# Minibinder design against a pentapeptide repeat protein

A loop cysteine is the most distinctive residue of this site, which lies along the N-terminal strands and loops of a pentapeptide repeat protein from Companilactobacillus ginsenosidimutans. All structures and binding effects described here are computed, not measured.

Target sequence: MSGSDFNNSYMKNTSFKDCKMPYVNFTESRFENISFLNCDLTGGFFQALQVKKDISFVGSILTESNFSETKLKGFDFKDSEFETMVISPELARGLVVNQYQAAILIGMFGIKVE

Starting minibinder, 77 residues: PRIIDRNKEYSTMKEADEEIVREFRRRRRAGELIDQENVRLRVRRKDGTVQTWIVRLEPDPDDPDDGYISEITEEPQ

Predicted structure:
């Protein structure tokens, strides 16, 4: 089932609040000061984003989301939740996560966490 | 708060965004003074279901004749 299509969108100073957006497509979009507050972003497509200024996912679910080809400097997932996530490791410099999230991301590279 | 209903289904949120911003610009150029308004948008997904959004539209502070969406909330089904 396809989700909402925001492919290649330019969005600035926008707050998504309490949205159920599973499988939402933000691929190749440009974000300038965007927040997702308490959103369901399960399976969301966030590939190849160009992000300026702040981005926030406080209270949001990011399980199965895909951030490959997106530079993650300035991203902070501490107050979000995910059980799985795809990222490009070479673009992850500066990403902020909590300890449980770190274990999840390390596991996707084949490192075992016990 | 008053919600303006577009009474139309869009195929993508991008399409809806482009139309409401274009209409905002037309209304401003015709002399309508708009501080902010809430707009209900219906977007039909490819599986045939319809998703309803409430968007908050405001004048762009960098170009007051242009509108921008400052907040998006999903209206419960």

At the start, the binder's third strand pairs with the target backbone at Ser15 and Lys17, while binder Trp53 rests on target Cys19 and Met21. Each round mutates the reference, meaning the best design so far.

## Round 1: Lys14→Ser

Lys14→Ser, compared with the reference, is predicted to reduce affinity. Lys14, in the binder's first helix, hydrogen-bonds to the backbone of target Asn8. With serine, no reliable complex emerges, perhaps because the short side chain cannot reach that far. Lysine stays.

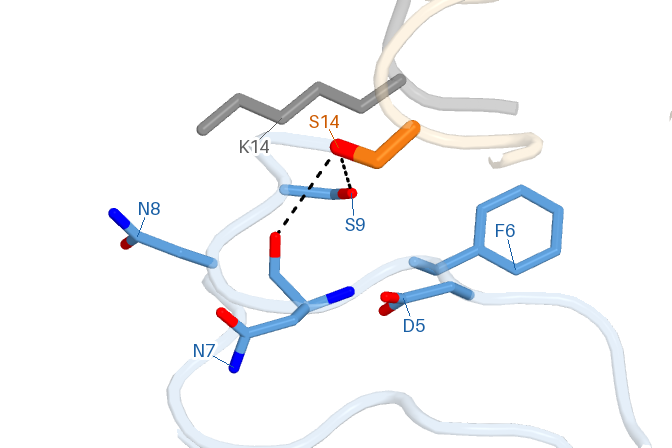
Lys14→Ser near target Asp5 to Ser9, with the old side chain gray, the new one orange and target residues blue. The close-ups each come from a single predicted structure, whose polar contacts are dashed; the description keeps to bonds found in a majority of the models.

## Round 2: Tyr68→Trp

Predicted binding under Tyr68→Trp is preserved. On the third strand, tyrosine lies against target Asn13, whereas the larger tryptophan meets target Tyr10 and Lys12. Binder Lys14 also gains a hydrogen bond to the target's Asn7 backbone. The exchange appears even, and tyrosine stays.

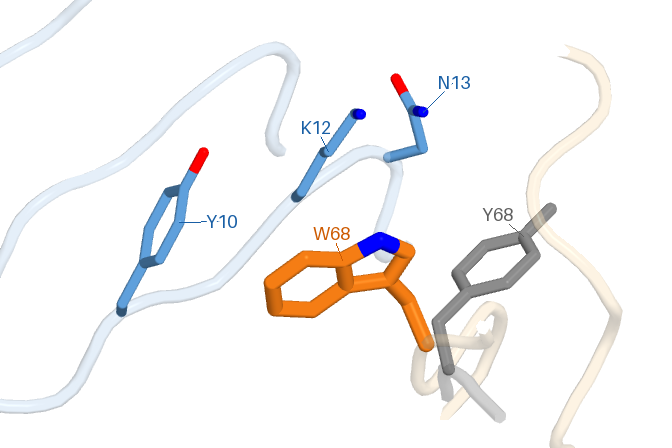
Tyr68→Trp with target Tyr10, Lys12 and Asn13.

## Round 3: Asp60→Gln

Taken alone, the Asp60→Gln variant is expected to bind about as tightly as the reference. The loop aspartate forms a salt bridge with target Lys12, while neutral glutamine only grazes target Asn13. That charge pair therefore seems dispensable. The mutation is not kept.

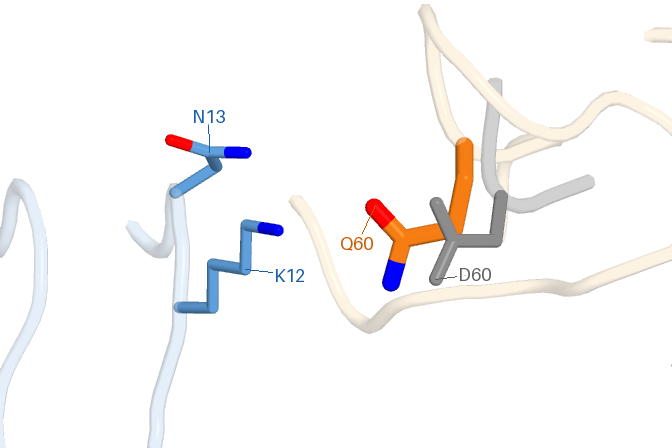
Asp60→Gln with target Lys12 and Asn13.

## Round 4: Glu74→Pro

Glu74→Pro is predicted to lower affinity relative to the reference. The third-strand glutamate hydrogen-bonds to the backbone of target Lys20, and the variant has no dependable placement. Proline lacks a polar side chain and may also distort the strand. It is discarded.

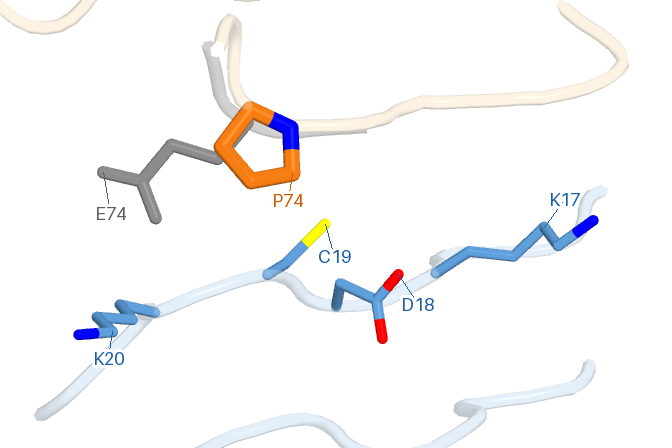
Glu74→Pro beside target Lys17 to Lys20.

## Round 5: Asp47→Glu

Modelled binding is maintained under Asp47→Glu. The loop aspartate brushes target Met1 and Ser2, and the longer glutamate settles against Ser2. Closer contact with this probably mobile terminus brings no evident benefit, so aspartate remains.

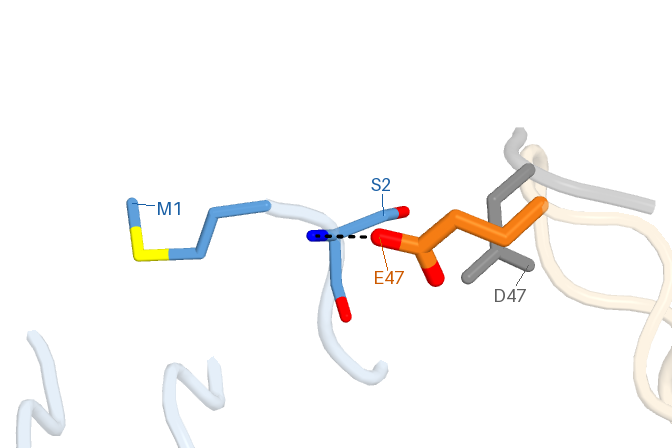
Asp47→Glu with target Met1 and Ser2.

## Round 6: Glu74→Gln

The Glu74→Gln variant is expected to bind more tightly than the reference. Glutamine retains the hydrogen bond to the target's Lys20 backbone and adds packing against Cys19. A neutral amide of the same length plausibly sits more easily than a carboxylate beside the cysteine and the nearby target Asp18. This becomes the reference.

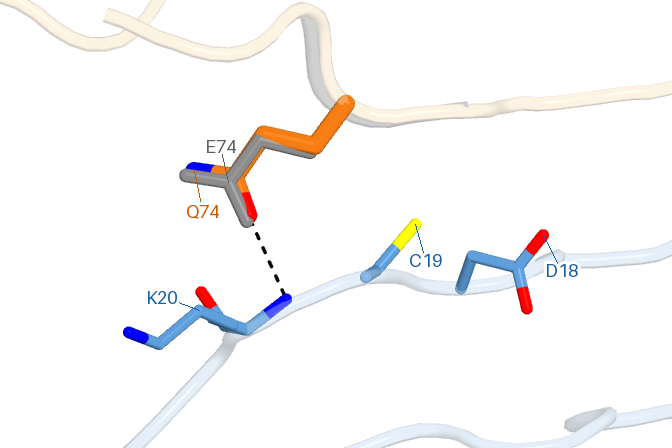
Glu74→Gln with target Asp18, Cys19 and Lys20.

## Round 7: Glu71→Asp

Glu71→Asp, compared with the reference, is predicted to reduce affinity sharply. Glu71, on the third strand, lies along target Lys17 and forms a salt bridge with it. Aspartate keeps the charge but yields no trustworthy complex. Its shorter reach and poorer fit to strand geometry may both matter. Glutamate stays.

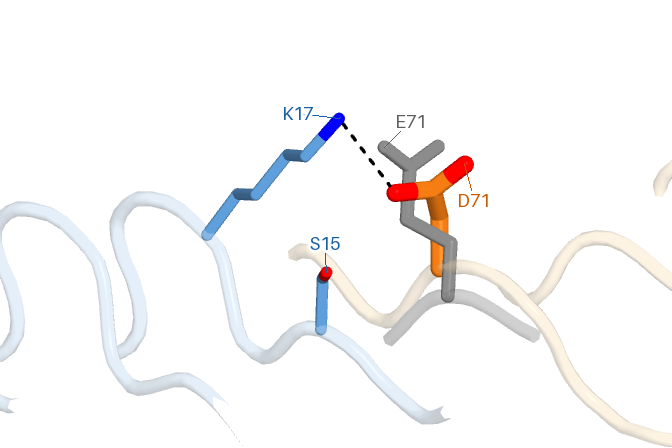
Glu71→Asp with target Ser15 and Lys17.

## Round 8: Glu71→Pro

Computed binding under Glu71→Pro is severely impaired, and the binder's position becomes uncertain. Proline cannot reproduce the packing or the salt bridge with target Lys17. It probably also disrupts the strand between binder Ser70 and Ile72, which both pair with the target backbone. It is rejected.

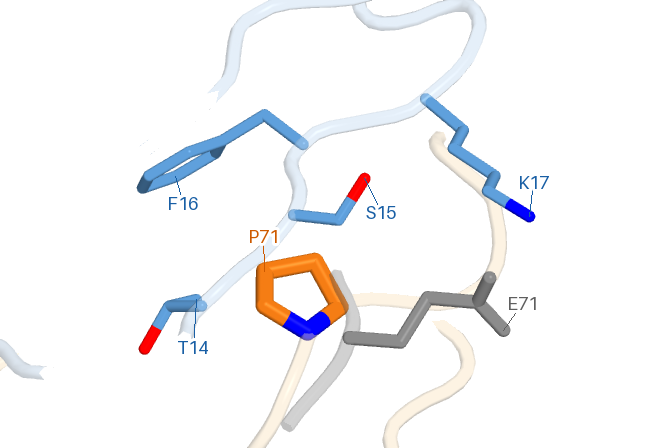
Glu71→Pro, laid onto the earlier design's pose, with target Thr14 to Lys17.

## Round 9: Ile72→Val

On its own, the Ile72→Val variant is predicted to match the reference. Isoleucine touches target Thr14 and Phe16, and its backbone pairs with Ser15 and Lys17. Valine, also branched and suited to strands, keeps the pairing and the Phe16 contact. It loses Thr14, while binder Gln51 lets go of target Ser4 and binder Gln74 leaves Cys19, all at little apparent cost. Isoleucine remains.

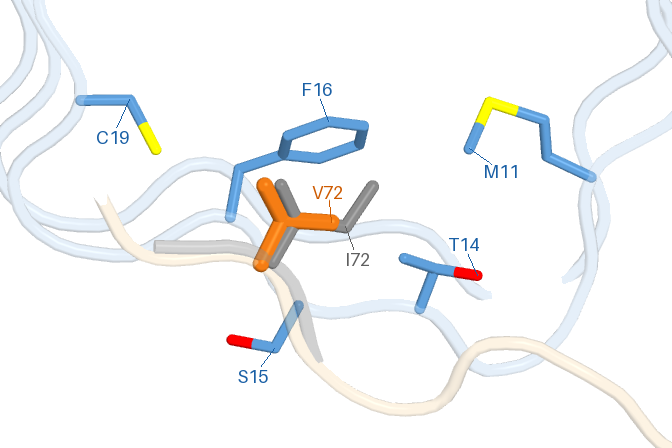
Ile72→Val with target Met11, Thr14, Ser15, Phe16 and Cys19.

## Round 10: Gln74→Leu

Gln74→Leu is predicted to weaken affinity against the reference. Glutamine both touches target Cys19 and hydrogen-bonds to the Lys20 backbone. Leucine's side chain cannot make that bond, a likely reason why no convincing complex forms. Glutamine stays.

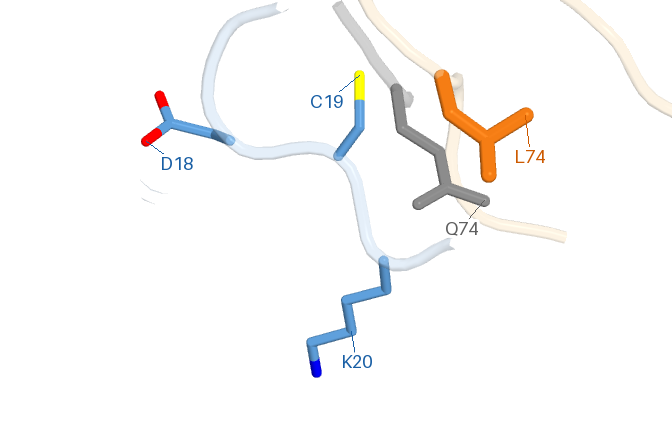
Gln74→Leu with target Asp18, Cys19 and Lys20.

## Round 11: Thr12→Gly

Predicted binding holds steady under Thr12→Gly. The loop threonine rests on target Asp5, whereas glycine makes no lasting contact. The hydrogen bond from binder Gln51 to target Ser4 also disappears. Neither interaction seems essential, but the reference keeps threonine.

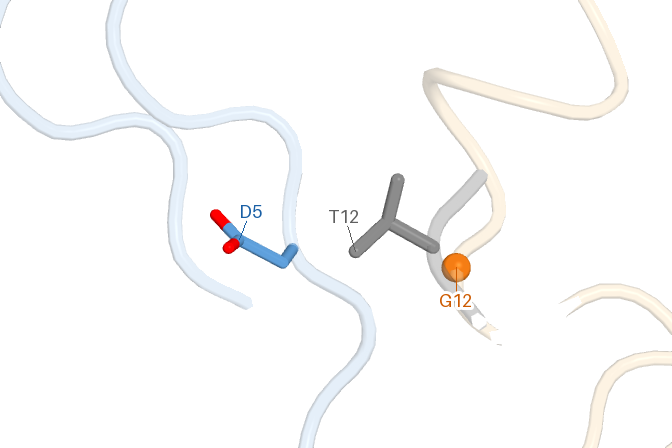
Thr12→Gly with target Asp5.

## Round 12: Gln74→Trp

Taken alone, the Gln74→Trp variant is expected to bind less tightly than the reference. Glutamine's contacts with target Cys19 and Lys20 give way to an unresolved binding mode. The bulky, rigid indole probably cannot put a polar group where the amide does. It is dropped.

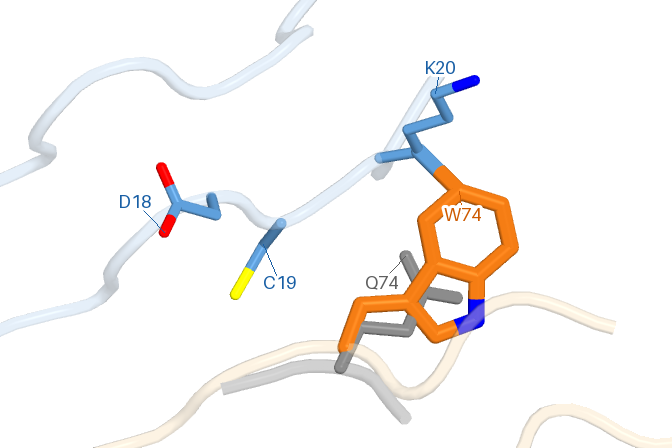
Gln74→Trp with target Asp18, Cys19 and Lys20.

## Round 13: Asp60→Glu

Asp60→Glu, compared with the reference, is predicted to preserve affinity. Either acid forms a salt bridge with target Lys12, although with glutamate, binder Asp62 loses its own bridge to that lysine. As with glutamine here, the result suggests a tolerant position. Aspartate stays.

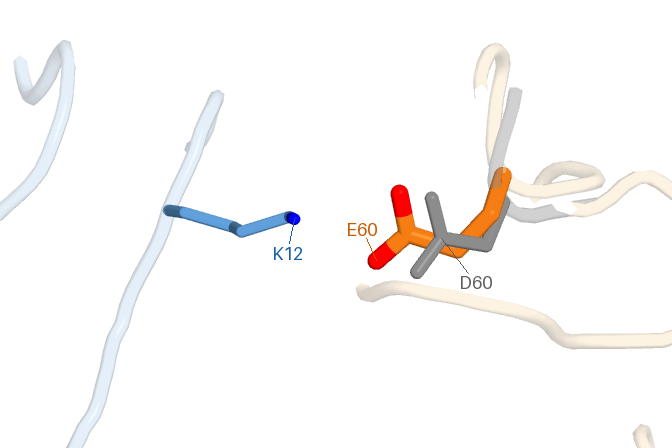
Asp60→Glu with target Lys12.

## Round 14: Glu9→Ile

Modelled binding under Glu9→Ile is improved. Neither side chain at this loop position touches the target consistently, so the effect is presumably indirect. Binder Ser70 gains backbone pairing with target Asn13, and binder Lys14 comes against target Ser9. Meanwhile, binder Asp60 and Asp62 lose their salt bridges to target Lys12, and binder Arg45 loses its hydrogen bond to the target's Ser2 backbone. The extended strand pairing may outweigh these losses. The variant becomes the reference.

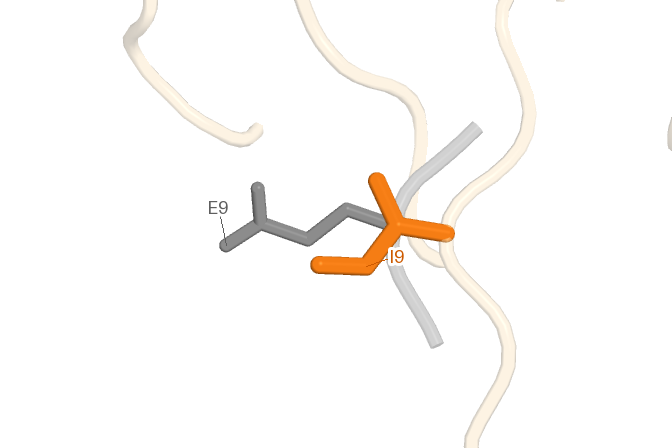
Glu9→Ile, with no target residue close enough to be drawn.

## Round 15: Arg45→Leu

The Arg45→Leu variant is predicted to bind more tightly than the reference. On the first strand, arginine by now only skims target Ser2. Leucine lightly touches Ser2, Gly3 and Ser4, and binder Thr12 regains its contact with target Asp5. A compact nonpolar group may let this terminal segment lie closer, though such faint contacts explain little. Leucine is carried forward.

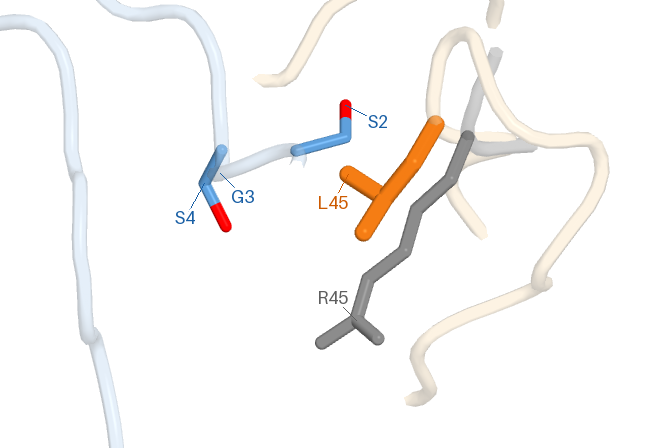
Arg45→Leu with target Ser2, Gly3 and Ser4.

## Round 16: Asp17→Asn

Asp17→Asn is predicted to enhance affinity over the reference. Both residues, in the first helix, make only glancing contact with target Met11, so the contacts do not account for the gain. Removing a charge next to a nonpolar side chain is one possible cause. Asparagine joins the reference.

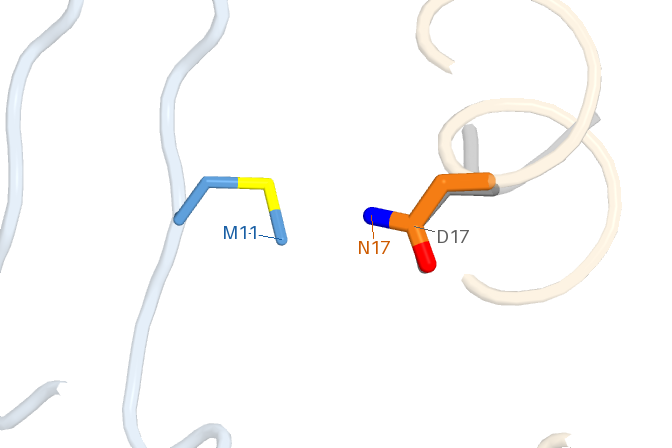
Asp17→Asn with target Met11.

## Round 17: Lys14→His

Computed binding is impaired under Lys14→His. Lysine lies against target Asn8 and hydrogen-bonds to its backbone. Histidine keeps the main-chain bond to target Asp5 but trades Asn8 for packing on Ser9, and binder Gln74 loses its packing on target Lys20. Together with serine's result, this suggests that lysine's reach matters. Lysine stays.

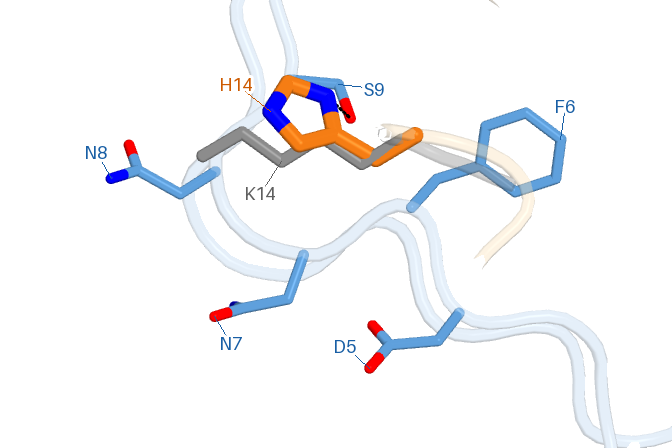
Lys14→His beside target Asp5 to Ser9.

## Round 18: Gln74→Leu

In this newer background, the Gln74→Leu variant is again expected to bind less tightly than the reference. Leucine still touches target Cys19 but loses glutamine's packing and hydrogen bond at Lys20. Binder Trp53 also leaves Cys19, while binder Asn17 moves onto target Met11. Nonpolar contact alone seems insufficient here, and glutamine is retained.

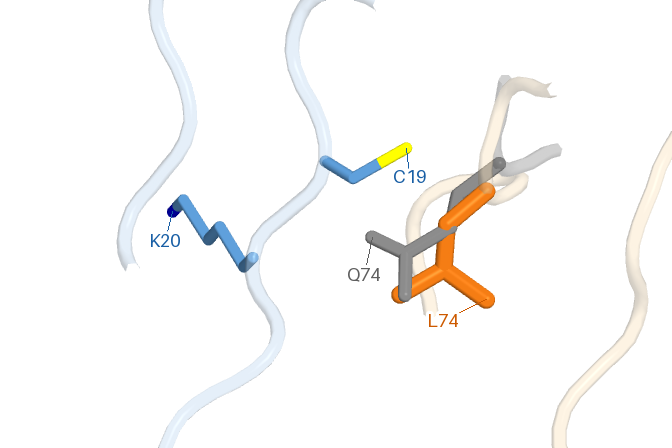
Gln74→Leu with target Cys19 and Lys20.

## The resulting design

The best design comes from round 16 and carries Glu9→Ile + Asp17→Asn + Arg45→Leu + Glu74→Gln. It is predicted to bind far better than the starting design, with a confidently modelled interface.

Final sequence: PRIIDRNKIYSTMKEANEEIVREFRRRRRAGELIDQENVRLRVRLKDGTVQTWIVRLEPDPDDPDDGYISEITQEPQ

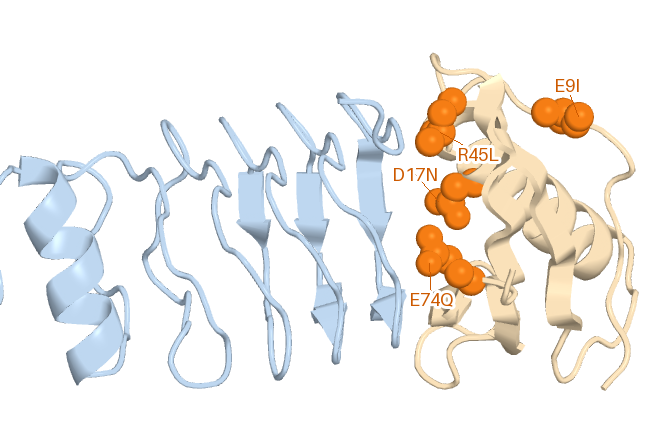
The whole final complex, with the target pale blue, the binder pale orange and side chains that differ from the start as orange spheres.

## What the target wants

The predictions favor a binder strand that pairs with the target backbone at Asn13, Ser15 and Lys17, here through binder Ser70 and Ile72. Position 71 does best with glutamate lying along target Lys17, and position 72 accepts isoleucine or valine over target Phe16. At position 74, glutamine is preferred, apparently because it can touch target Cys19 while hydrogen-bonding to the Lys20 backbone. Binder Trp53 covers target Cys19 and Met21, though no mutation tests it.

On the binder's helix, the models favor lysine at position 14, reaching target Asn8, beside Met13 resting on target Phe6. They also prefer uncharged residues at the margins: binder Ile9, Asn17 and Leu45. Binder positions 12, 47, 60 and 68 tolerate the substitutions tried, and salt bridges to target Lys12 appear optional.

The predictions argue most strongly against aspartate or proline at binder position 71. They also disfavor proline, leucine or tryptophan at 74, and serine or histidine at 14.